Designing a nanobody against a pyridoxamine 5'-phosphate oxidase N-terminal domain-containing protein

The target, from the Patescibacteria group: MSQDFLDFLKKREPKLCVLATSSLDNQPASAVMGYAVLDDLTVICSTDKSSRKWSNLMQNPKVALVFGWGFDELNIQYHGMATLVESGDEFKKCEETYFNFHPESLEFKGIPETGYIKIKPIWTRMSDYSSDPPLIQEESFN

The starting nanobody, numbered sequentially along the chain: DVQLQESGGGLVQAGGSLRLSCAASGSLFHFFEVGWWRQAPGKEREFVARIMIRVGTELADSVKGRFTISIDSAENTLALQMNRLKPEDTAVYYCFADDEDAYWGQGTQVTVSS

In silico complex, binder last:
């Protein structure tokens, strides 16, 4: 499951996901995000630190992600916990990882007020509806 | 609130070129998406081109190879370079920016004479 998950995320184009966040008042918000993924299924998104999603995550690190929504690709649900990265060595690692996944976007490297959202998985589900019966695989982390 | 102001529209002969600009009152890099849409008389507004910040660029099939979209970061303006214009490109062109909230410009008229 994890290798198929990883291969799908690394190959799909465009490298976009839907990120869901929530305020402490349970006001949900969602947005389309560019992403990068590490071998341990850590997901990295880049955003502006003045955004509502950044403010939500400062107060509530719980996230949900969706990857793939067409019939001709896997459909992935991902629940995770976010860590916000603003500076230092960890910022530089996130930046390098992100632009390795988005090499055509290097002109946007170094934009002021950029932050990275580093997401670790809690639970994932991979659904492949091209199979008969459909292949559904789940994994919990910790 | 962000204000978007288009400029550069006008009358041009078929085969000619125009360059549209969109000035923004706040940084264009705060958005997920910035782009251009257009609306011809009696038709619905249609997608022309977009830049998804930190992700990539997309153009409508009808304008690929003729139009180019770019951001001038020093001037904080979004540009649409339109080459080999055709009469069917005649429309009001709208600057658009979106992430958590969406903003539209007032539009600029492009008229392509045959």
């Amino acid at each position: 499951m994890s290798q198929d998950f990883l291969d799908f995320l690394k190959k799909r184009e465009p490298k976009l996901c839907v990120l869901a966040t929530s305020s402490l008042d349970n006001q949900p918000a969602s947005a389309v995000m560019g992403y990068a993924v590490l071998d341990d299924l850590t997901v990295i998104c880049s955003t502006d630190k003045s955004s509502r999603k950044w403010s939500n995550l400062m107060q509530n690190p719980k996230v949900a992600l969706v990857f793939g929504w067409g019939f001709d690709e896997l459909n992935i649900q991902y629940h995770g916990m976010a860590t916000l990265v603003e500076s230092g060595d960890e910022f530089k690692k996130c930046e390098e990882t992100y632009f390795n996944f988005h090499p055509e976007s290097l002109e946007f490297k170094g934009i002021p007020e950029t932050g990275y959202i580093k997401i670790k998985p809690i639970w994932t589900r991979m659904s492949d509806y091209s199979s008969d019966p459909p292949l559904i695989q789940e994994e919990s982390f910790n | 609130d962000v204000q978007l102001q288009e400029s550069g529209g006008g009358l041009v002969q078929a085969g000619g070129s125009l360059r549209l600009s969109c000035a923004a009152s706040g940084s264009l890099f705060h958005f997920f998406e910035v782009g251009w849409w257009r609306q011809a008389p009696g038709k619905e507004r249609e997608f022309v081109a977009r830049i998804m910040i930190r992700v990539g660029t997309e153009l409508a099939d009808s304008v690929k190879g003729r139009f180019t979209i770019s951001i001038d970061s020093a001037e904080n303006t979004l540009a649409l370079q339109m080459n080999r214009l055709k009469p069917e490109d005649t429309a009001v062109y709208y600057c658009f920016a979106d992430d958590e909230d969406a903003y539209w410009g007032q539009g600029t008229q492009v008229t392509v004479s045959s």

All structures and binding outcomes here are computed predictions, with no experimental measurements behind them.

Step 1. How does E100D compare with the starting design in affinity? Prediction: it outperforms it. The binder's Glu100, in CDR3, rests against the target's Ser51 and Arg52, hydrogen-bonds to the backbone of Arg52 and Lys53, and forms a salt bridge with Lys53. Asp100 keeps the packing but concentrates its hydrogen bonds and salt bridge on Arg52. The shorter acid seems to fit this helix end better, and the variant becomes the incumbent, the best design so far.

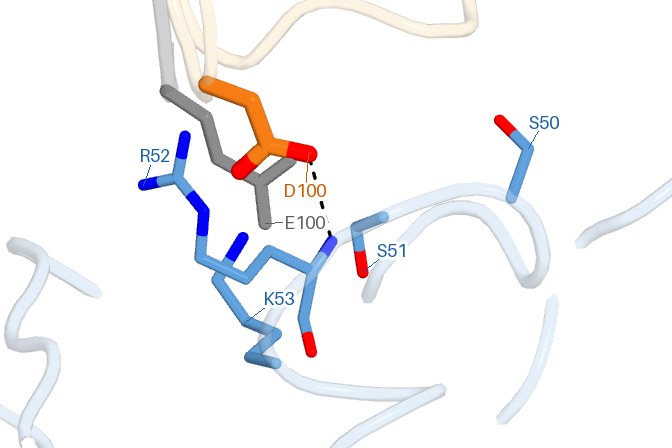
E100D beside the target's Ser51, Arg52 and Lys53, with the old side chain gray, the new one orange and target residues blue. Throughout, dashed lines are the polar contacts of just the one model drawn; the text counts only contacts that most of the models share.

Step 2. Would adopting F32W with R54K improve binding? Prediction: no, it is a large setback, with no reliable bound structure. In the incumbent, CDR1's Phe32 lies against the target's Val32, while CDR2's Arg54 packs and hydrogen-bonds with the target's Tyr98 and Thr114. Tryptophan adds bulk and lysine offers fewer hydrogen-bonding groups, so either could be responsible.

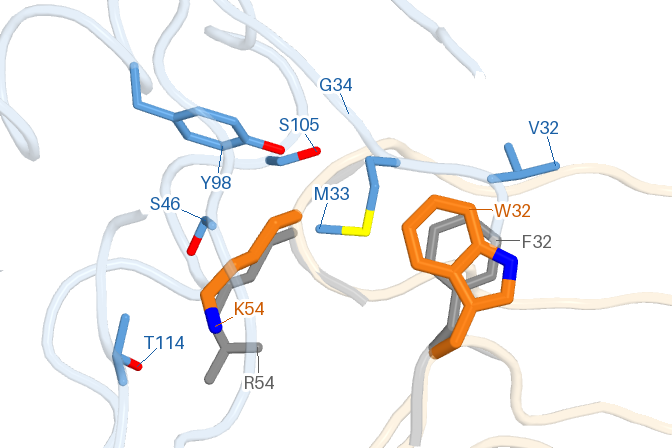
F32W and R54K laid onto the earlier pose, near the target's Val32, Tyr98 and Thr114.

Step 3. Is F31H likely to hurt the interaction? Prediction: no, it probably stays the same. Neither side chain at this CDR1 position touches the target consistently, which may explain the tolerance. Elsewhere, the binder's Arg54 gains packing on the target's Ser46 and Thr47, and its Asp100 loses touch with Ser51. The incumbent stays.

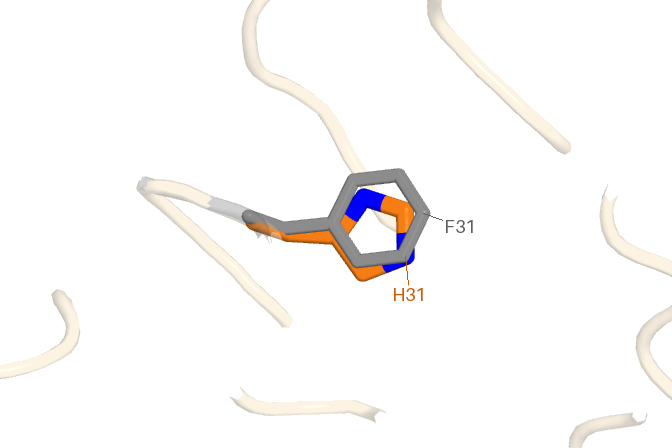
F31H, with no target residue near enough to draw.

Step 4. What is the binding outcome of R54V? Prediction: a large reduction, with no dependable placement on the target. Valine is short and nonpolar, so it presumably cannot match arginine's reach to the target's Tyr98 and Thr114 or its side-chain hydrogen bonding. Arg54 stays.

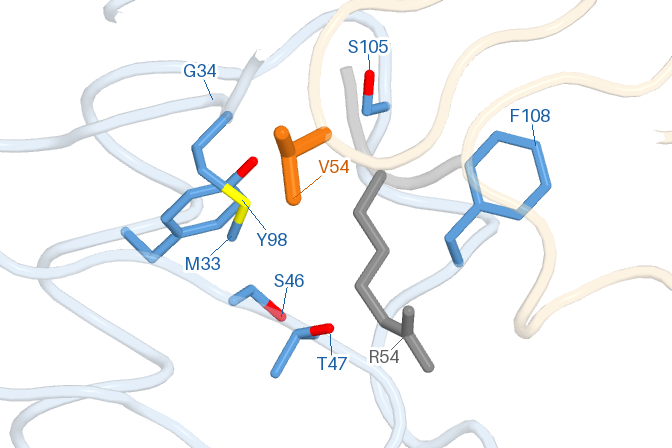
R54V laid onto the earlier pose, near the target's Ser46, Thr47 and Tyr98.

Step 5. How does H30K measure up to the incumbent? Prediction: it comes out ahead. CDR1's His30 packs against the target's Asp48 and hydrogen-bonds to it, whereas Lys30 keeps only the packing. A positive charge near that acid may help, although no salt bridge appears and the contacts alone do not explain the gain. H30K joins the incumbent.

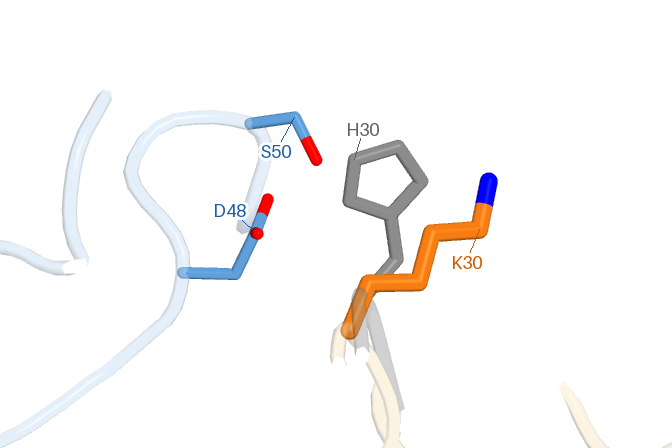
H30K beside the target's Asp48 and Ser50.

Step 6. Would switching to F32W with D100Y strengthen binding? Prediction: no, it is a major setback, and no convincing complex emerges. The binder's Phe32 here touches the target's Leu16 and Val32, and Asp100 holds the target's Arg52. Tyrosine removes the charge behind that salt bridge, while tryptophan may crowd the nonpolar patch. This step cannot separate the two, and neither is kept.

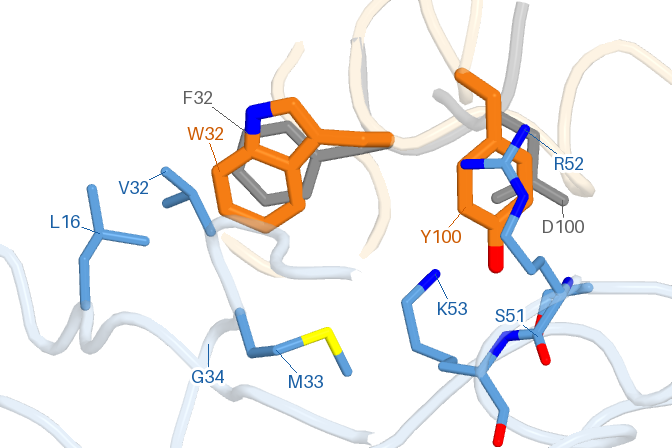
F32W and D100Y laid onto the earlier pose, near the target's Leu16, Val32 and Arg52.

Step 7. Is F29L likely to weaken the interaction? Prediction: no, it should help. CDR1's Leu29 sits against the target's Phe108 and Ile111, just as phenylalanine does, and the binder's Arg54 gains contact with the target's Phe99. The smaller hydrophobic side chain may let the surfaces settle together more comfortably. F29L is carried forward.

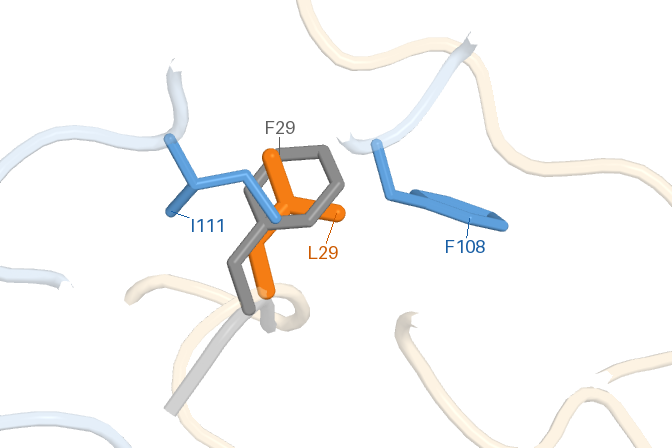
F29L against the target's Phe108 and Ile111.

Step 8. What does L29I do to binding? Prediction: it reduces it. Isoleucine touches the same target residues, Phe108 and Ile111, so the contacts do not account for the loss. It branches closer to the backbone than leucine, which may suit this spot less well. Leu29 stays.

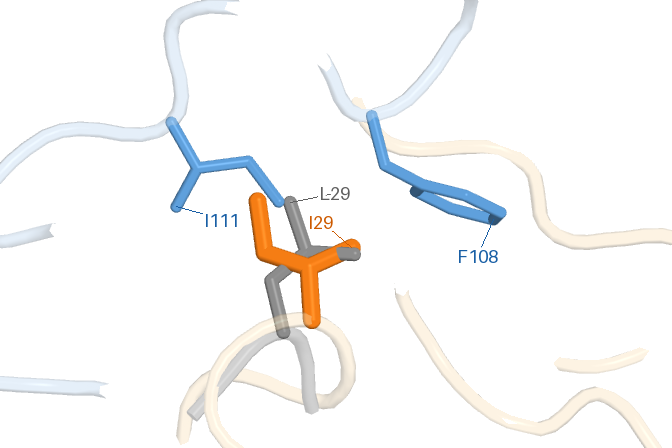
L29I against the target's Phe108 and Ile111.

Step 9. How does D100Y alone compare with the incumbent? Prediction: it falls far short, with no reliable bound structure. A bulky, neutral ring probably cannot reproduce aspartate's close hydrogen bonding to the target's Arg52, and it cannot form the salt bridge. This substitution could therefore explain step 6 by itself, leaving the effect of F32W unknown. Asp100 stays.

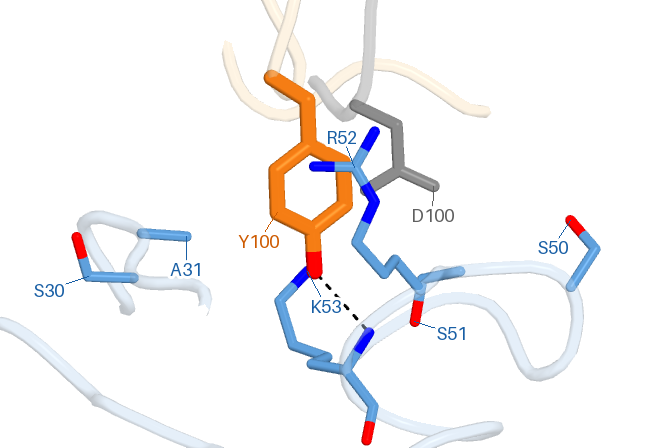
D100Y near the target's Ser51, Arg52 and Lys53.

Step 10. Would V55R improve our hold on the target? Prediction: no, it is a large setback, leaving the binding position uncertain. CDR2's Val55 rests on the target's Leu16 and hydrogen-bonds through its own backbone to the target's Ser105. A long, charged arginine is plausibly too much for that space, and it is dropped.

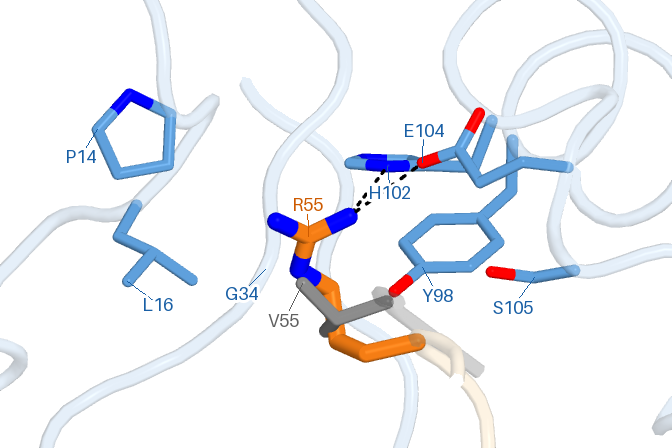
V55R near the target's Leu16, Tyr98, His102 and Ser105.

Step 11. Is D101W likely to hurt the interaction? Prediction: yes, it likely does. CDR3's Asp101 only grazes the target's Arg52, and tryptophan finds no lasting contact. Losing a negative charge near that arginine may be the cost, though so faint a contact is thin evidence. Asp101 stays.

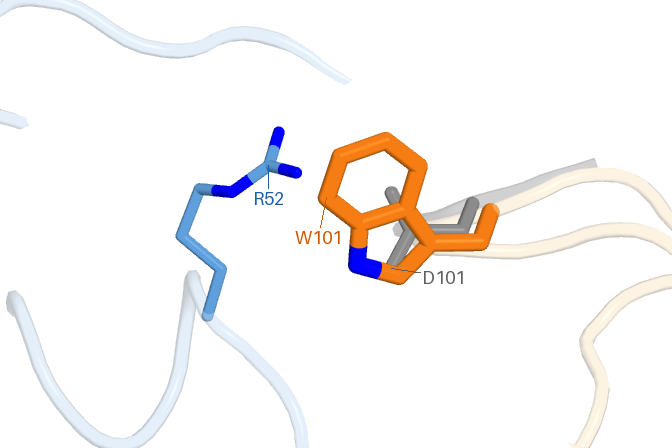
D101W near the target's Arg52.

Step 12. What is the binding outcome of D100L? Prediction: a steep reduction, without a trustworthy complex. Leucine resembles aspartate in shape, but its side chain can neither pair with the charge of the target's Arg52 nor hydrogen-bond to its backbone. Filling the space appears insufficient, and the incumbent stands.

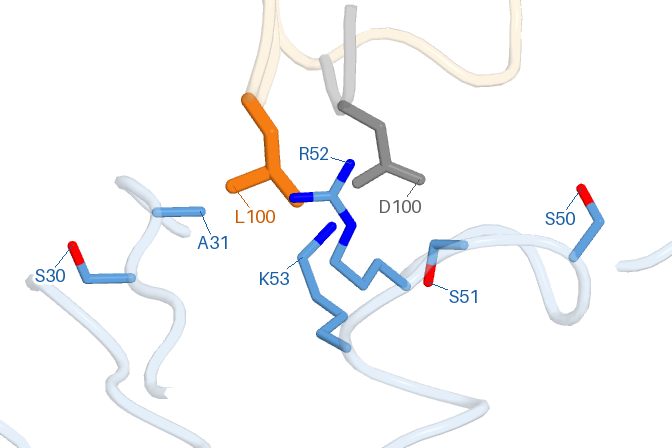
D100L near the target's Ser51, Arg52 and Lys53.

Step 13. How does V55S compare with the incumbent in affinity? Prediction: it matches it closely. Serine keeps the backbone hydrogen bond to the target's Ser105 and trades packing on Leu16 for a hydrogen bond to Tyr98, while the binder's Met52 takes up contact with Leu16. Together with step 10, this suggests that small size matters more here than hydrophobicity. Val55 stays.

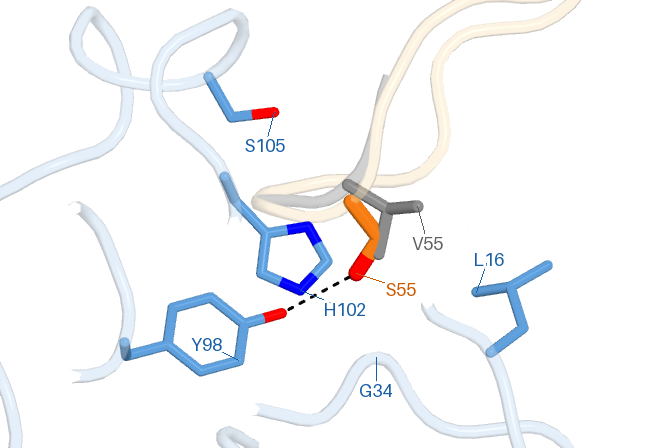
V55S among the target's Leu16, Tyr98 and Ser105.

Step 14. Would taking F32L with D99F improve binding? Prediction: no, it is a large setback. The binder's Leu32 hardly reaches the target's Val32. In CDR3, Phe99 gives up aspartate's salt bridge with the target's Lys53 and lies against Asp48, Ser50 and Ser51. The binder's Arg54 shifts from the target's Phe99 to Phe108 and Ile111, and Asp100 loses its salt bridge with Arg52. These losses may explain the result, but neither substitution can be singled out, and both are dropped.

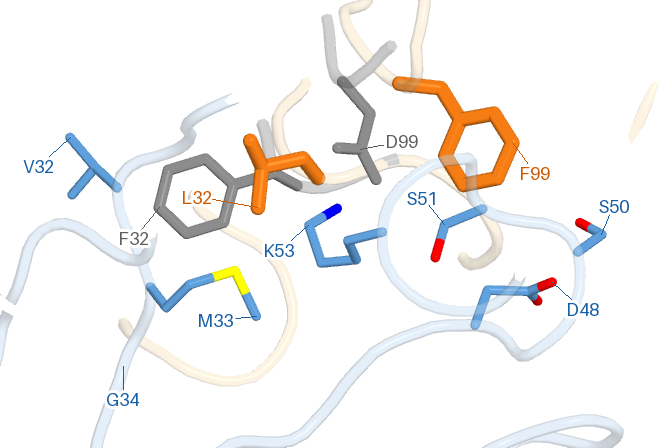
F32L and D99F near the target's Val32, Asp48, Ser51 and Lys53.

Step 15. Is D100T likely to harm the interaction? Prediction: yes, severely, with no reliable placement on the target. Threonine is compact and can hydrogen-bond, but has no charge to offer the target's Arg52. Polarity alone seems unable to replace the acid, so Asp100 stays.

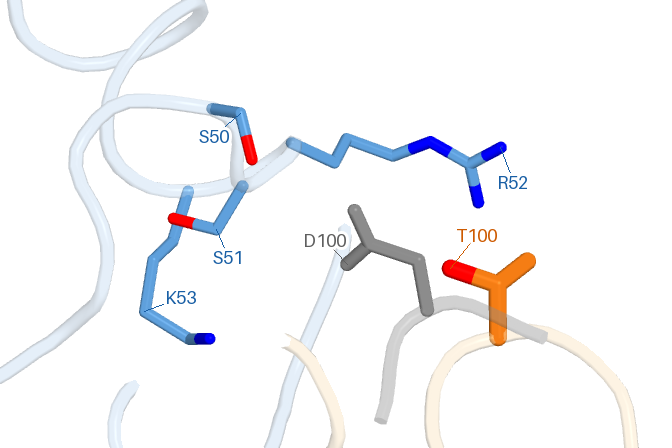
D100T near the target's Ser51, Arg52 and Lys53.

Step 16. What is the binding outcome of D99L with A102L? Prediction: an improvement. The binder's Leu99 exchanges the salt bridge with the target's Lys53 for packing on Ser51, while CDR3 position 102 makes no consistent contact before or after. The binder's Arg54 gains packing on the target's Ser46, and Asp100 loses the hydrogen bond from its own backbone to Arg52. The Lys53 bridge thus appears dispensable, though neither leucine can take the credit alone. Both enter the incumbent.

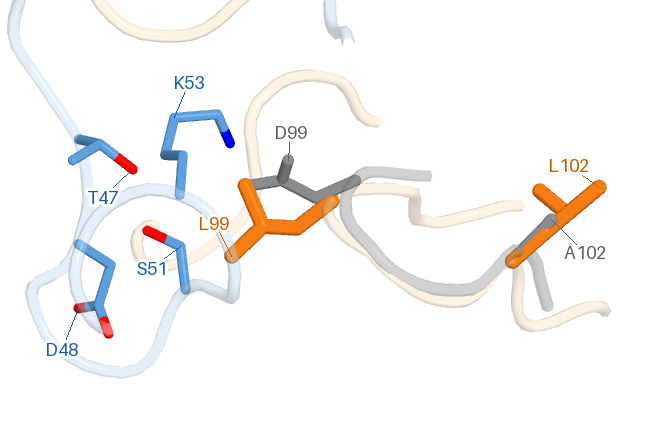
D99L and A102L, with the target's Asp48, Ser51 and Lys53.

Step 17. How does G56E with D100S compare with the incumbent? Prediction: it falls far short, yielding no convincing complex. CDR2's Gly56 just brushes the target's Ser105, and glutamate adds bulk and charge there. Serine at 100 removes the acid that pairs with the target's Arg52. That loss fits the earlier results at this position, but the share due to G56E is unknown. Neither is kept.

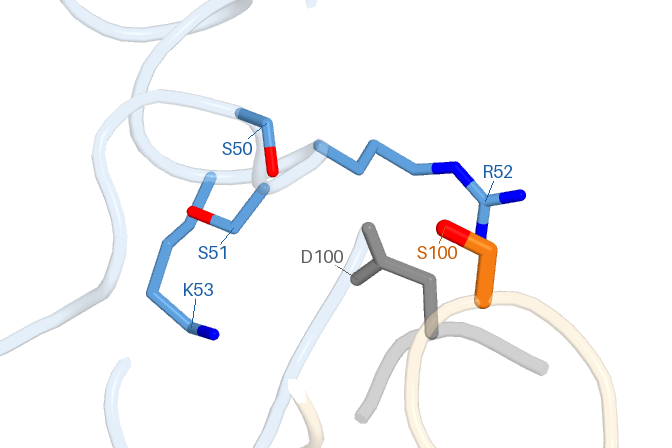
D100S near the target's Ser51, Arg52 and Lys53.

Step 18. Would I53R improve binding? Prediction: no, it is a major setback, with no dependable bound structure. CDR2's Ile53 packs against the target's Phe108, and arginine probably disrupts this hydrophobic contact with its length and charge. Ile53 stays.

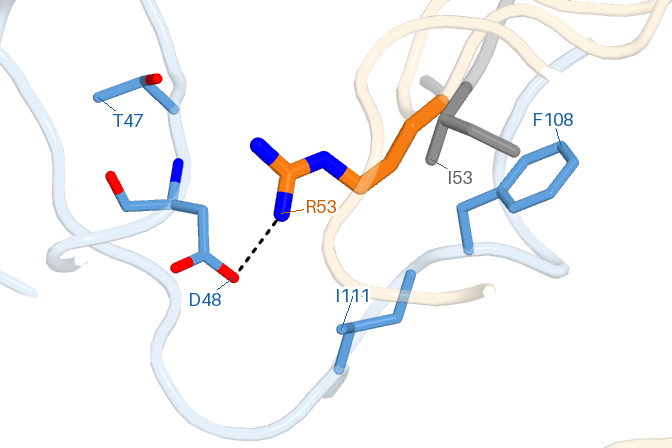
I53R near the target's Asp48, Phe108 and Ile111.

The best design overall comes from step 16 and carries F29L, H30K, D99L, E100D and A102L. It is predicted to bind far better than the start, with a confidently modelled interface.

Its sequence: DVQLQESGGGLVQAGGSLRLSCAASGSLLKFFEVGWWRQAPGKEREFVARIMIRVGTELADSVKGRFTISIDSAENTLALQMNRLKPEDTAVYYCFADLDDLYWGQGTQVTVSS

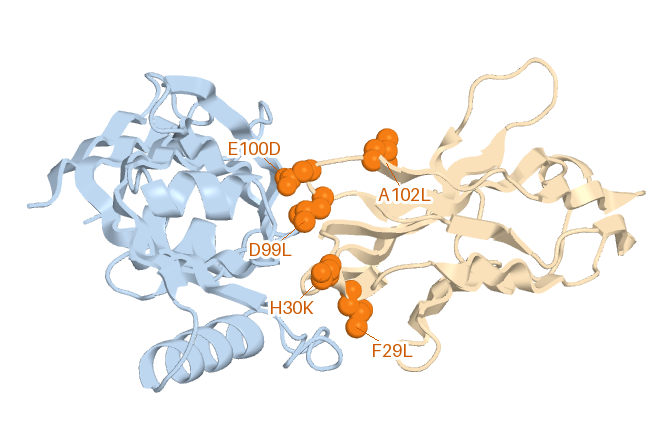
The final complex, with the target pale blue, the binder pale orange and side chains that differ from the start as orange spheres.

For this target, the predictions favor an acid at binder position 100, preferably aspartate, to engage the charge and backbone of the target's Arg52. Every variant with a neutral residue there fares far worse. They also favor keeping the binder's Arg54, which in the final model meets the target's Ser46, Tyr98 and Phe99.

The target's Phe108 appears to want hydrophobic neighbors, supplied by the binder's Leu29, Ile51, Ile53 and framework Ile71, with leucine preferred at 29 over phenylalanine or isoleucine. Lysine at 30 suits the target's Asp48, and a small residue at 55 preserves the backbone bond to the target's Ser105. Leucines at 99 and 102 are favored as a pair, and Phe32 is the cautious choice against the target's Val32, since its replacements are never tested alone. The predictions argue against arginine at 53 or 55, valine at 54 and tryptophan at 101.